# A minibinder's interface with a DUF1876 domain-containing protein

The starting design is a 67-residue minibinder that rests its first and fourth helices against a DUF1876 domain-containing protein. All structures and binding effects described here come from computation, and none has been measured in a laboratory.

Target sequence: MRDVWIRTANRSLIRADKVTEISSSSRGSVHEETGYSVKVVAGDKAFTLIDNSDRVGTKAERLDHAGQMQDALLLAIDAASDAGPSTVISHEEDRERWMLTLASDLAGDFTPLRYTKN

Starting design: MTKEEAKELRDTVYAADNGKIEVEELLKALEKHPEFDEDVEKYKNNEINLDVLLFKAKAEIFKALGQ

This is the structural model for those sequences.
């Protein structure tokens, strides 16, 4: 359990074994008609893990997606806990899913560093 | 599996995460190792989705790398 960390939306790391509550919402922080959010409580403090303002859809569709992301987080924590080595669970805005990464691999860049101007 | 095999599979699952390889290529790599047979079968039967398959595969791969 000490081996599992969760990257927050503000890029801080919290311990997964300190999480006592996971919640989700059909609203992002900016727009009430788009987006969704996923939050956790750890050590009596709330942390935002996903603050998406762009997902389009009905309220029911966005709630369903937020719930799926919440459920997927539990599965990610379970898998990371079973692994043994230290891991980080993060959400990548481009991928719209949870990513598990070995802590020892965090120095790697998984996106090409190319800046092409046309 | 060996640590060397696990390192190769780690790169493969990271590539799948980043959309750099197709699902079929991922499955082909996982099918080389019997540790994943149950999870691959569940995925093919729609009992788990791709995200869950990747979580479970990473758990086994990372476990092997940590031994």
């Amino acid at each position: 359990m000490r081996d599992v960390w969760i990257r927050t939306a503000n890029r801080s790391l919290i311990r997964a074994d300190k999480v006592t509550e996971i919640s989700s919402s059909s609203r992002g922080s900016v727009h009430e008609e788009t987006g969704y959010s996923v939050k956790v409580v750890a050590g009596d403090k709330a942390f935002t893990l996903i603050d998406n303002s762009d997902r389009v859809g009905t309220k029911a569709e966005r709630l369903d997606h937020a719930g799926q992301m919440q459920d997927a987080l539990l599965l990610a924590i379970d898998a990371a806990s079973d692994a043994g080595p230290s891991t980080v669970i993060s959400h990548e805005e481009d991928r719209e899913r949870w990513m598990l990464t070995l802590a020892s691999d965090l120095a790697g860049d998984f996106t090409p560093l190319r800046y092409t101007k046309n | 599996m060996t640590k060397e095999e696990a390192k190769e599979l780690r790169d493969t699952v990271y590539a799948a995460d980043n959309g750099k390889i197709e699902v079929e290529e991922l499955l082909k790599a996982l099918e080389k190792h019997p540790e994943f047979d149950e999870d691959v079968e569940k995925y093919k039967n729609n009992e788990i989705n791709l995200d869950v398959l990747l979580f479970k595969a990473k758990a086994e791969i990372f476990k092997a790398l940590g031994q």

From helix 1, the binder's Arg10 and Tyr14 meet target Asp105, while its Asp17 reaches target Arg97. From helix 4, the binder's Phe55, Lys58, Ala59 and Phe62 cover a largely nonpolar surface formed by a target helix and neighbouring strands. Binder Asp51 and Lys63 flank this patch, pairing with target Arg97 and Asp82 respectively.

Each mutant is made from the running best, initially the starting design, and compared with it. All replacements are in the binder.

## The strand contacts and the face of helix 4

What does Asp17Tyr do in helix 1?

Result: Predicted binding is greatly reduced. Asp17 forms a salt bridge with target Arg97, makes backbone hydrogen bonds to target Arg95 and Arg97, and lies against target Met99. The mutant cannot be placed reliably on the target. Tyrosine removes the charge and adds a ring that may lack room in these surroundings.

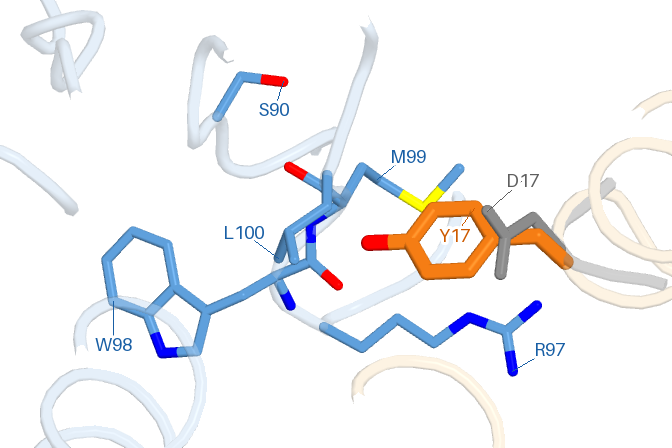
Asp17Tyr near target Arg97, Trp98, Met99 and Leu100, with the old side chain gray, the new one orange and target residues blue. The close-ups each come from a single predicted structure, whose polar contacts are dashed; the description keeps to bonds found in a majority of the models.

How do Lys63His and Gly66Phe fare together at the end of helix 4?

Result: The modelled interface deteriorates sharply. Lys63 contacts target Asp82 and Ala83, forming a salt bridge with the former, while Gly66 only grazes target Pro85. Histidine is mostly uncharged and phenylalanine adds considerable bulk, so either could explain why no dependable complex emerges.

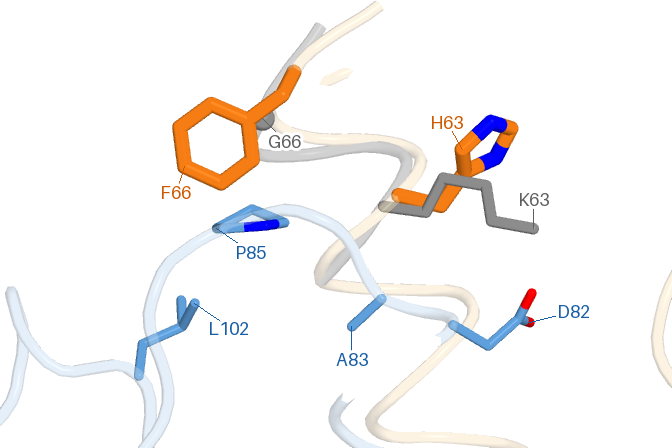
Lys63His and Gly66Phe beside target Asp82, Ala83, Pro85 and Leu102.

What follows from Lys20Leu in a loop, combined with Phe55Val in helix 4?

Result: The pair is expected to reduce affinity severely. Lys20 has no lasting contact with the target, whereas Phe55 nestles among target Leu75, Ala76, Trp98 and Leu100. The lost ring is the likelier cause, but this mutant, whose placement is uncertain, cannot separate the two replacements.

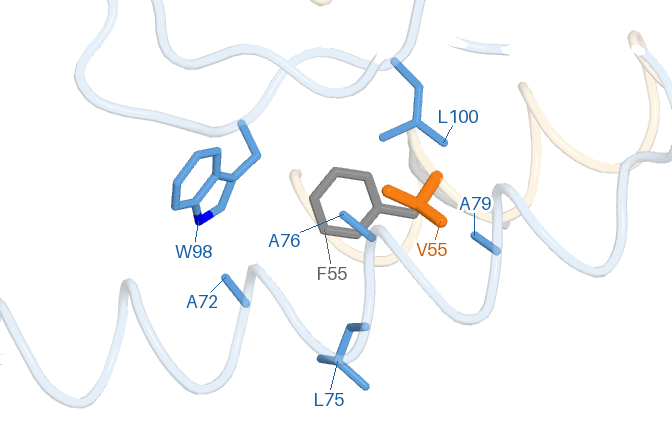
Phe55Val among target Leu75, Ala76, Trp98 and Leu100.

What is the effect of Lys63Ser?

Result: Predicted binding is much reduced. Serine is short and neutral, so it cannot reproduce lysine's salt bridge with target Asp82. That loss may be why the mutant finds no well-defined position.

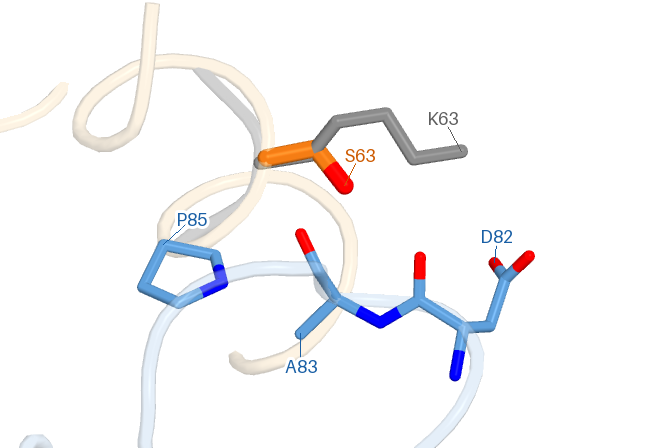
Lys63Ser next to target Asp82, Ala83 and Pro85.

How does a larger side chain, Lys63Tyr, compare?

Result: The modelled interface deteriorates badly, leaving no trustworthy bound arrangement. Tyrosine has the length that serine lacks but offers target Asp82 no positive charge, which suggests that size alone cannot stand in for lysine.

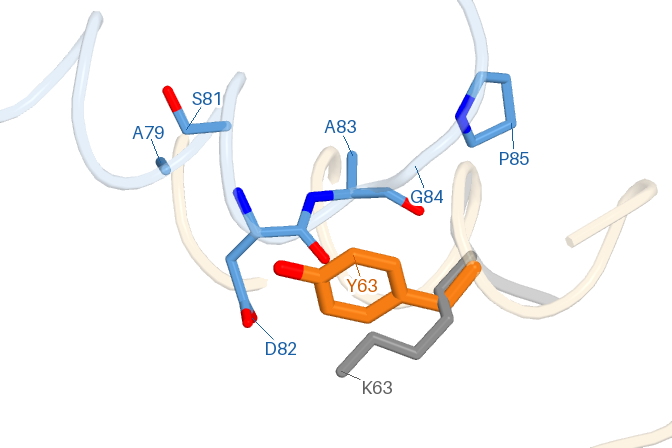
Lys63Tyr with target Ala79, Asp82, Ala83 and Pro85.

Back in helix 1, what comes of Asp17Ile?

Result: A large reduction in affinity is expected. Isoleucine gives up aspartate's charge pairing with target Arg97 and branches close to the backbone. It may fit poorly beside the target strand, though the complex is too uncertain to show this.

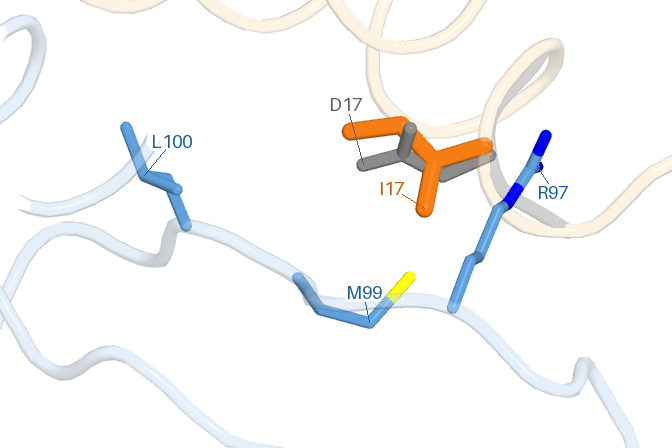
Asp17Ile alongside target Arg97, Met99 and Leu100.

What happens with Ala59Asp, midway along helix 4?

Result: Predicted binding is reduced. The methyl group of Ala59 sits against target Ala79, a close nonpolar contact. The mutant's own contacts are unresolved, but burying a carboxylate there would probably strip away its water without supplying a partner.

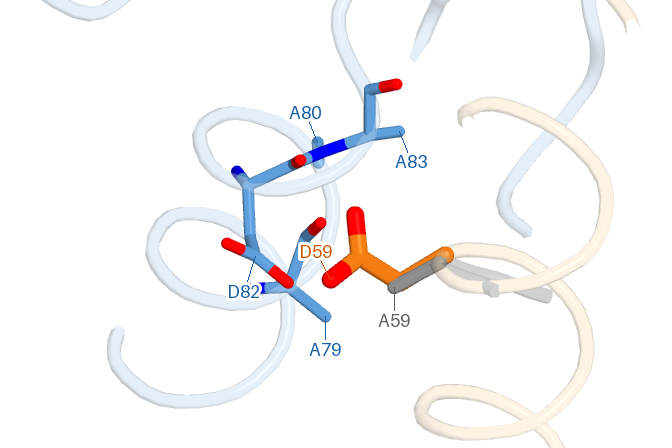
Ala59Asp opposite target Ala79, Ala80, Asp82 and Ala83.

What does Phe55Val do alone?

Result: The modelled interface deteriorates severely, and the binder has no convincing placement. Valine is presumably too short to span target Leu75, Ala76, Trp98 and Leu100 as the ring does. This replacement is enough to account for the earlier outcome with Lys20Leu.

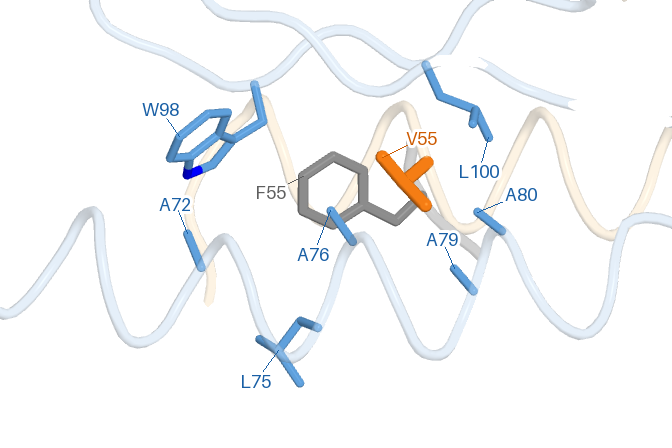
Phe55Val facing target Ala72, Leu75, Ala76, Trp98 and Leu100.

## The rim and helix 1

How does the design respond to Asn18Lys in helix 1 with Leu65Ile in helix 4?

Result: Predicted binding is improved. Leu65 only brushes target Leu102, whereas Ile65 packs against it. Asn18 lightly touches target Arg95, and Lys18 adds an equally faint contact with target Met99. Elsewhere, binder Lys63 loses its contact with target Ala83. Closer nonpolar packing may contribute, but neither replacement is tested alone. Both are carried into the new running best.

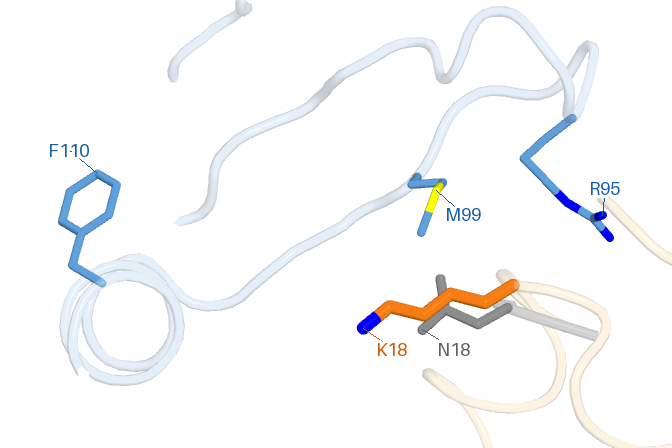
Asn18Lys near target Arg95, Met99 and Phe110.

What does Asp17Tyr do on this background?

Result: It is expected to reduce affinity greatly, and again no reliable complex is modelled. In this running best, Asp17 simply rests on target Met99, so a lost salt bridge is an unlikely explanation. Lack of room for the ring remains plausible.

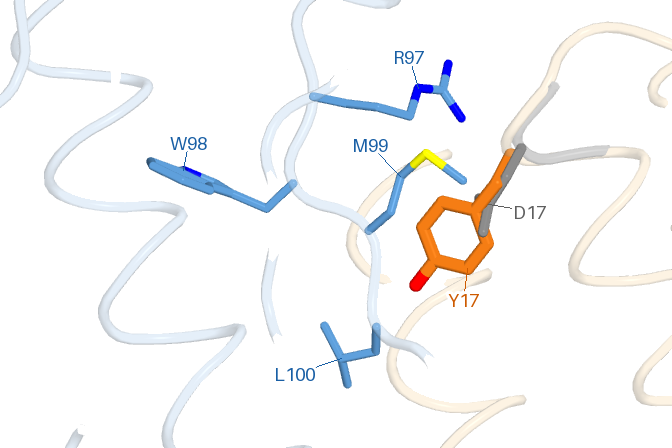
Asp17Tyr beside target Arg97, Trp98, Met99 and Leu100.

What about Tyr14Phe, one turn earlier in helix 1?

Result: Predicted binding is sharply reduced, with the binder's position left in doubt. Tyr14 lies against target Thr101 and Asp105, and hydrogen-bonds to both that aspartate and the backbone of target Leu102. Phenylalanine lacks only the hydroxyl, which points to those hydrogen bonds as the important loss.

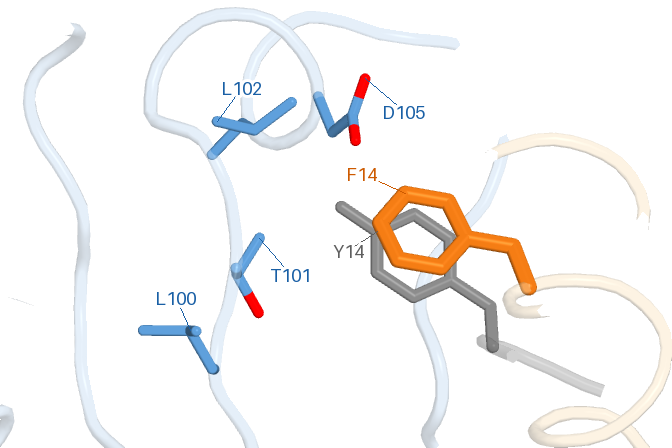
Tyr14Phe with target Leu100, Thr101, Leu102 and Asp105.

## The middle and end of helix 4

How do the adjacent replacements Lys58Val and Ala59Phe fare?

Result: The modelled interface deteriorates markedly. Lys58 packs against target Leu100 and hydrogen-bonds to its backbone, while Ala59 meets target Ala79. Phenylalanine may crowd the target helix, and valine is a poor helix former. With two changes and no settled structure, the cause stays open.

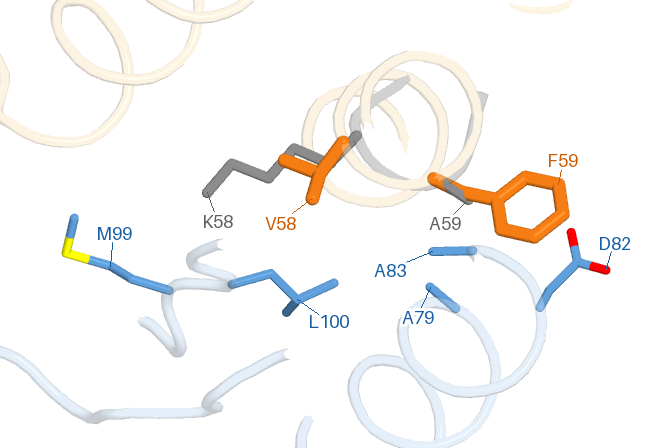
Lys58Val and Ala59Phe near target Ala79, Ala83, Met99 and Leu100.

What is the effect of Lys58Trp?

Result: Expected affinity falls steeply. A rigid double ring replaces the flexible chain beside target Leu100, and no credible bound arrangement is found. The space next to the target strand is probably too tight for it.

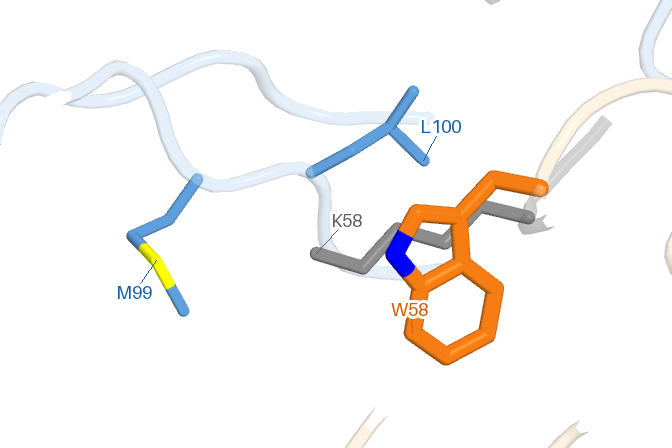
Lys58Trp next to target Met99 and Leu100.

What comes of Phe62Ile, a turn further along?

Result: Predicted binding is heavily reduced. Phe62 reaches across target Ala83, Thr87, Leu100, Thr101 and Leu102. The mutant's contacts cannot be assigned, but isoleucine, although also hydrophobic, seems unable to cover the same surface as a broad, flat ring.

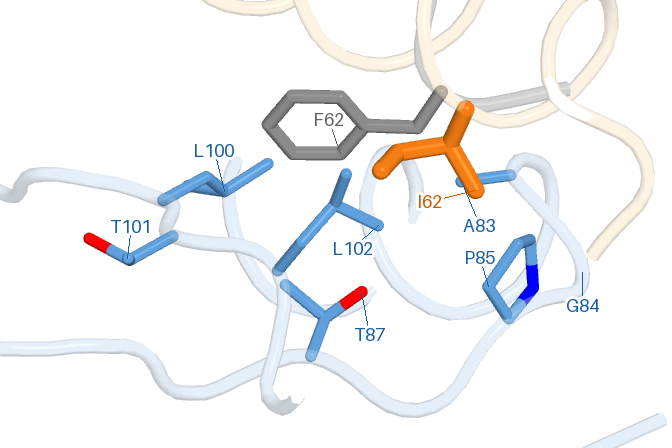
Phe62Ile among target Ala83, Thr87, Leu100, Thr101 and Leu102.

How does Lys63Asn compare with the running best?

Result: The modelled interface deteriorates greatly and has no clear geometry. Here Lys63 contributes just its salt bridge with target Asp82, which neutral asparagine cannot form. Together with the serine and tyrosine mutants, this suggests that the positive charge matters.

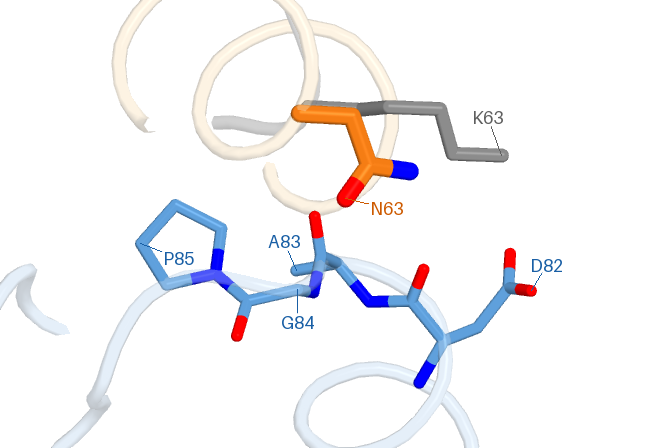
Lys63Asn beside target Asp82, Ala83, Gly84 and Pro85.

What happens with Lys58Ser?

Result: Predicted binding is greatly improved. Serine keeps the contact with target Leu100 but gives up lysine's hydrogen bond to its backbone, so that bond appears dispensable. Binder Tyr14 also gains a contact with target Met99. A small side chain may relieve crowding and avoid partly burying a charge. Ser58 joins the running best.

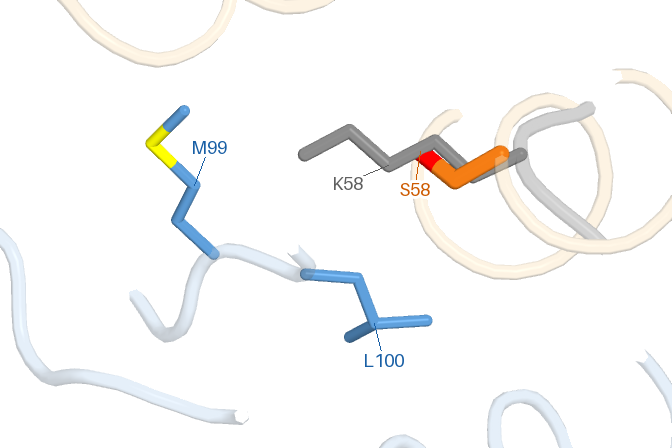
Lys58Ser alongside target Met99 and Leu100.

## Along the target strand and beside it

With Ser58 in place, what does Asp17Tyr do?

Result: The replacement is now expected to enhance affinity. Where Asp17 touches only target Met99, Tyr17 lies across target Trp98, Met99 and Leu100 and makes a backbone hydrogen bond to target Arg97. Binder Ala16 gains a backbone hydrogen bond to the same arginine, and binder Lys63 adds packing against target Asp82.

This mutant differs from the previous Asp17Tyr mutant only at position 58. Binder residues 17 and 58 both reach target Leu100, so shortening one plausibly makes room for a ring at the other. Tyr17 is carried forward.

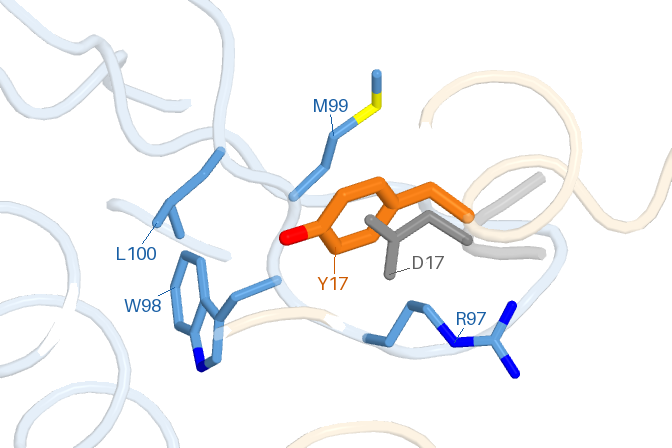
Asp17Tyr with target Arg97, Trp98, Met99 and Leu100.

What follows from Tyr17Asp together with Phe62Tyr?

Result: The modelled interface deteriorates sharply. Asp17 retains only the contact with target Met99, and binder Ala16 loses its hydrogen bond to target Arg97. Tyr62 keeps phenylalanine's contacts, also touches target Pro85, and hydrogen-bonds to the backbone of target Leu100. Those additions do not offset the losses. Undoing Tyr17 probably explains part of the decline, and burying a hydroxyl at position 62 may add a cost, but Phe62Tyr is not tested alone.

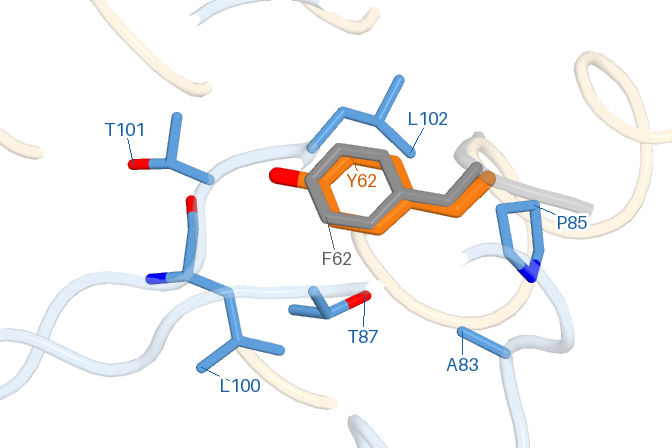
Phe62Tyr among target Ala83, Pro85, Thr87, Leu100 and Leu102.

What is the effect of Ala15Tyr in helix 1?

Result: Predicted binding is essentially unchanged. Ala15 makes no consistent target contact, and tyrosine merely skims target Leu113 and Arg114. Binder Lys18 gains a salt bridge with target Glu92, without evident benefit, perhaps because these contacts are peripheral. The running best keeps Ala15.

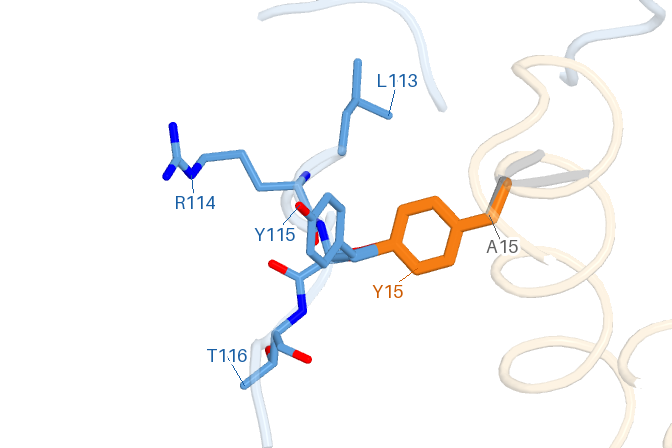
Ala15Tyr near target Leu113, Arg114, Tyr115 and Thr116.

## The whole interface

The best design of the series carries Asp17Tyr, Asn18Lys, Lys58Ser and Leu65Ile, and its predicted binding is greatly improved over the start, with a confidently modelled interface.

Final design: MTKEEAKELRDTVYAAYKGKIEVEELLKALEKHPEFDEDVEKYKNNEINLDVLLFKASAEIFKAIGQ

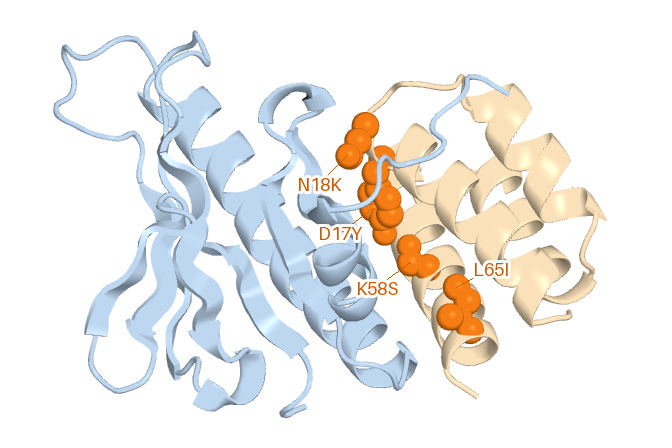
The whole final complex, with the target pale blue, the binder pale orange and side chains that differ from the start as orange spheres.

The predictions favor an aromatic core with specific polar contacts around it. On the binder, that means phenylalanine at 55 and 62 to cover the nonpolar surface around target Leu100, and a small alanine at 59 against the target helix. They favor tyrosine at 14 for its hydrogen bonds to target Leu102 and Asp105, and a positively charged lysine at 63 opposite target Asp82. Binder Lys18 and Ile65 are favored as a pair. Binder Arg10 and Asp51 keep their salt bridges with target Asp105 and Arg97, although no mutant tests them.

The predictions argue against shrinking either phenylalanine to a branched side chain, removing the hydroxyl at 14, neutralizing 63, or placing an acid at 59 or a bulky ring at 58. They also favor choosing binder positions 17 and 58 together: a small serine at 58, and with it a tyrosine at 17 lying along the target strand.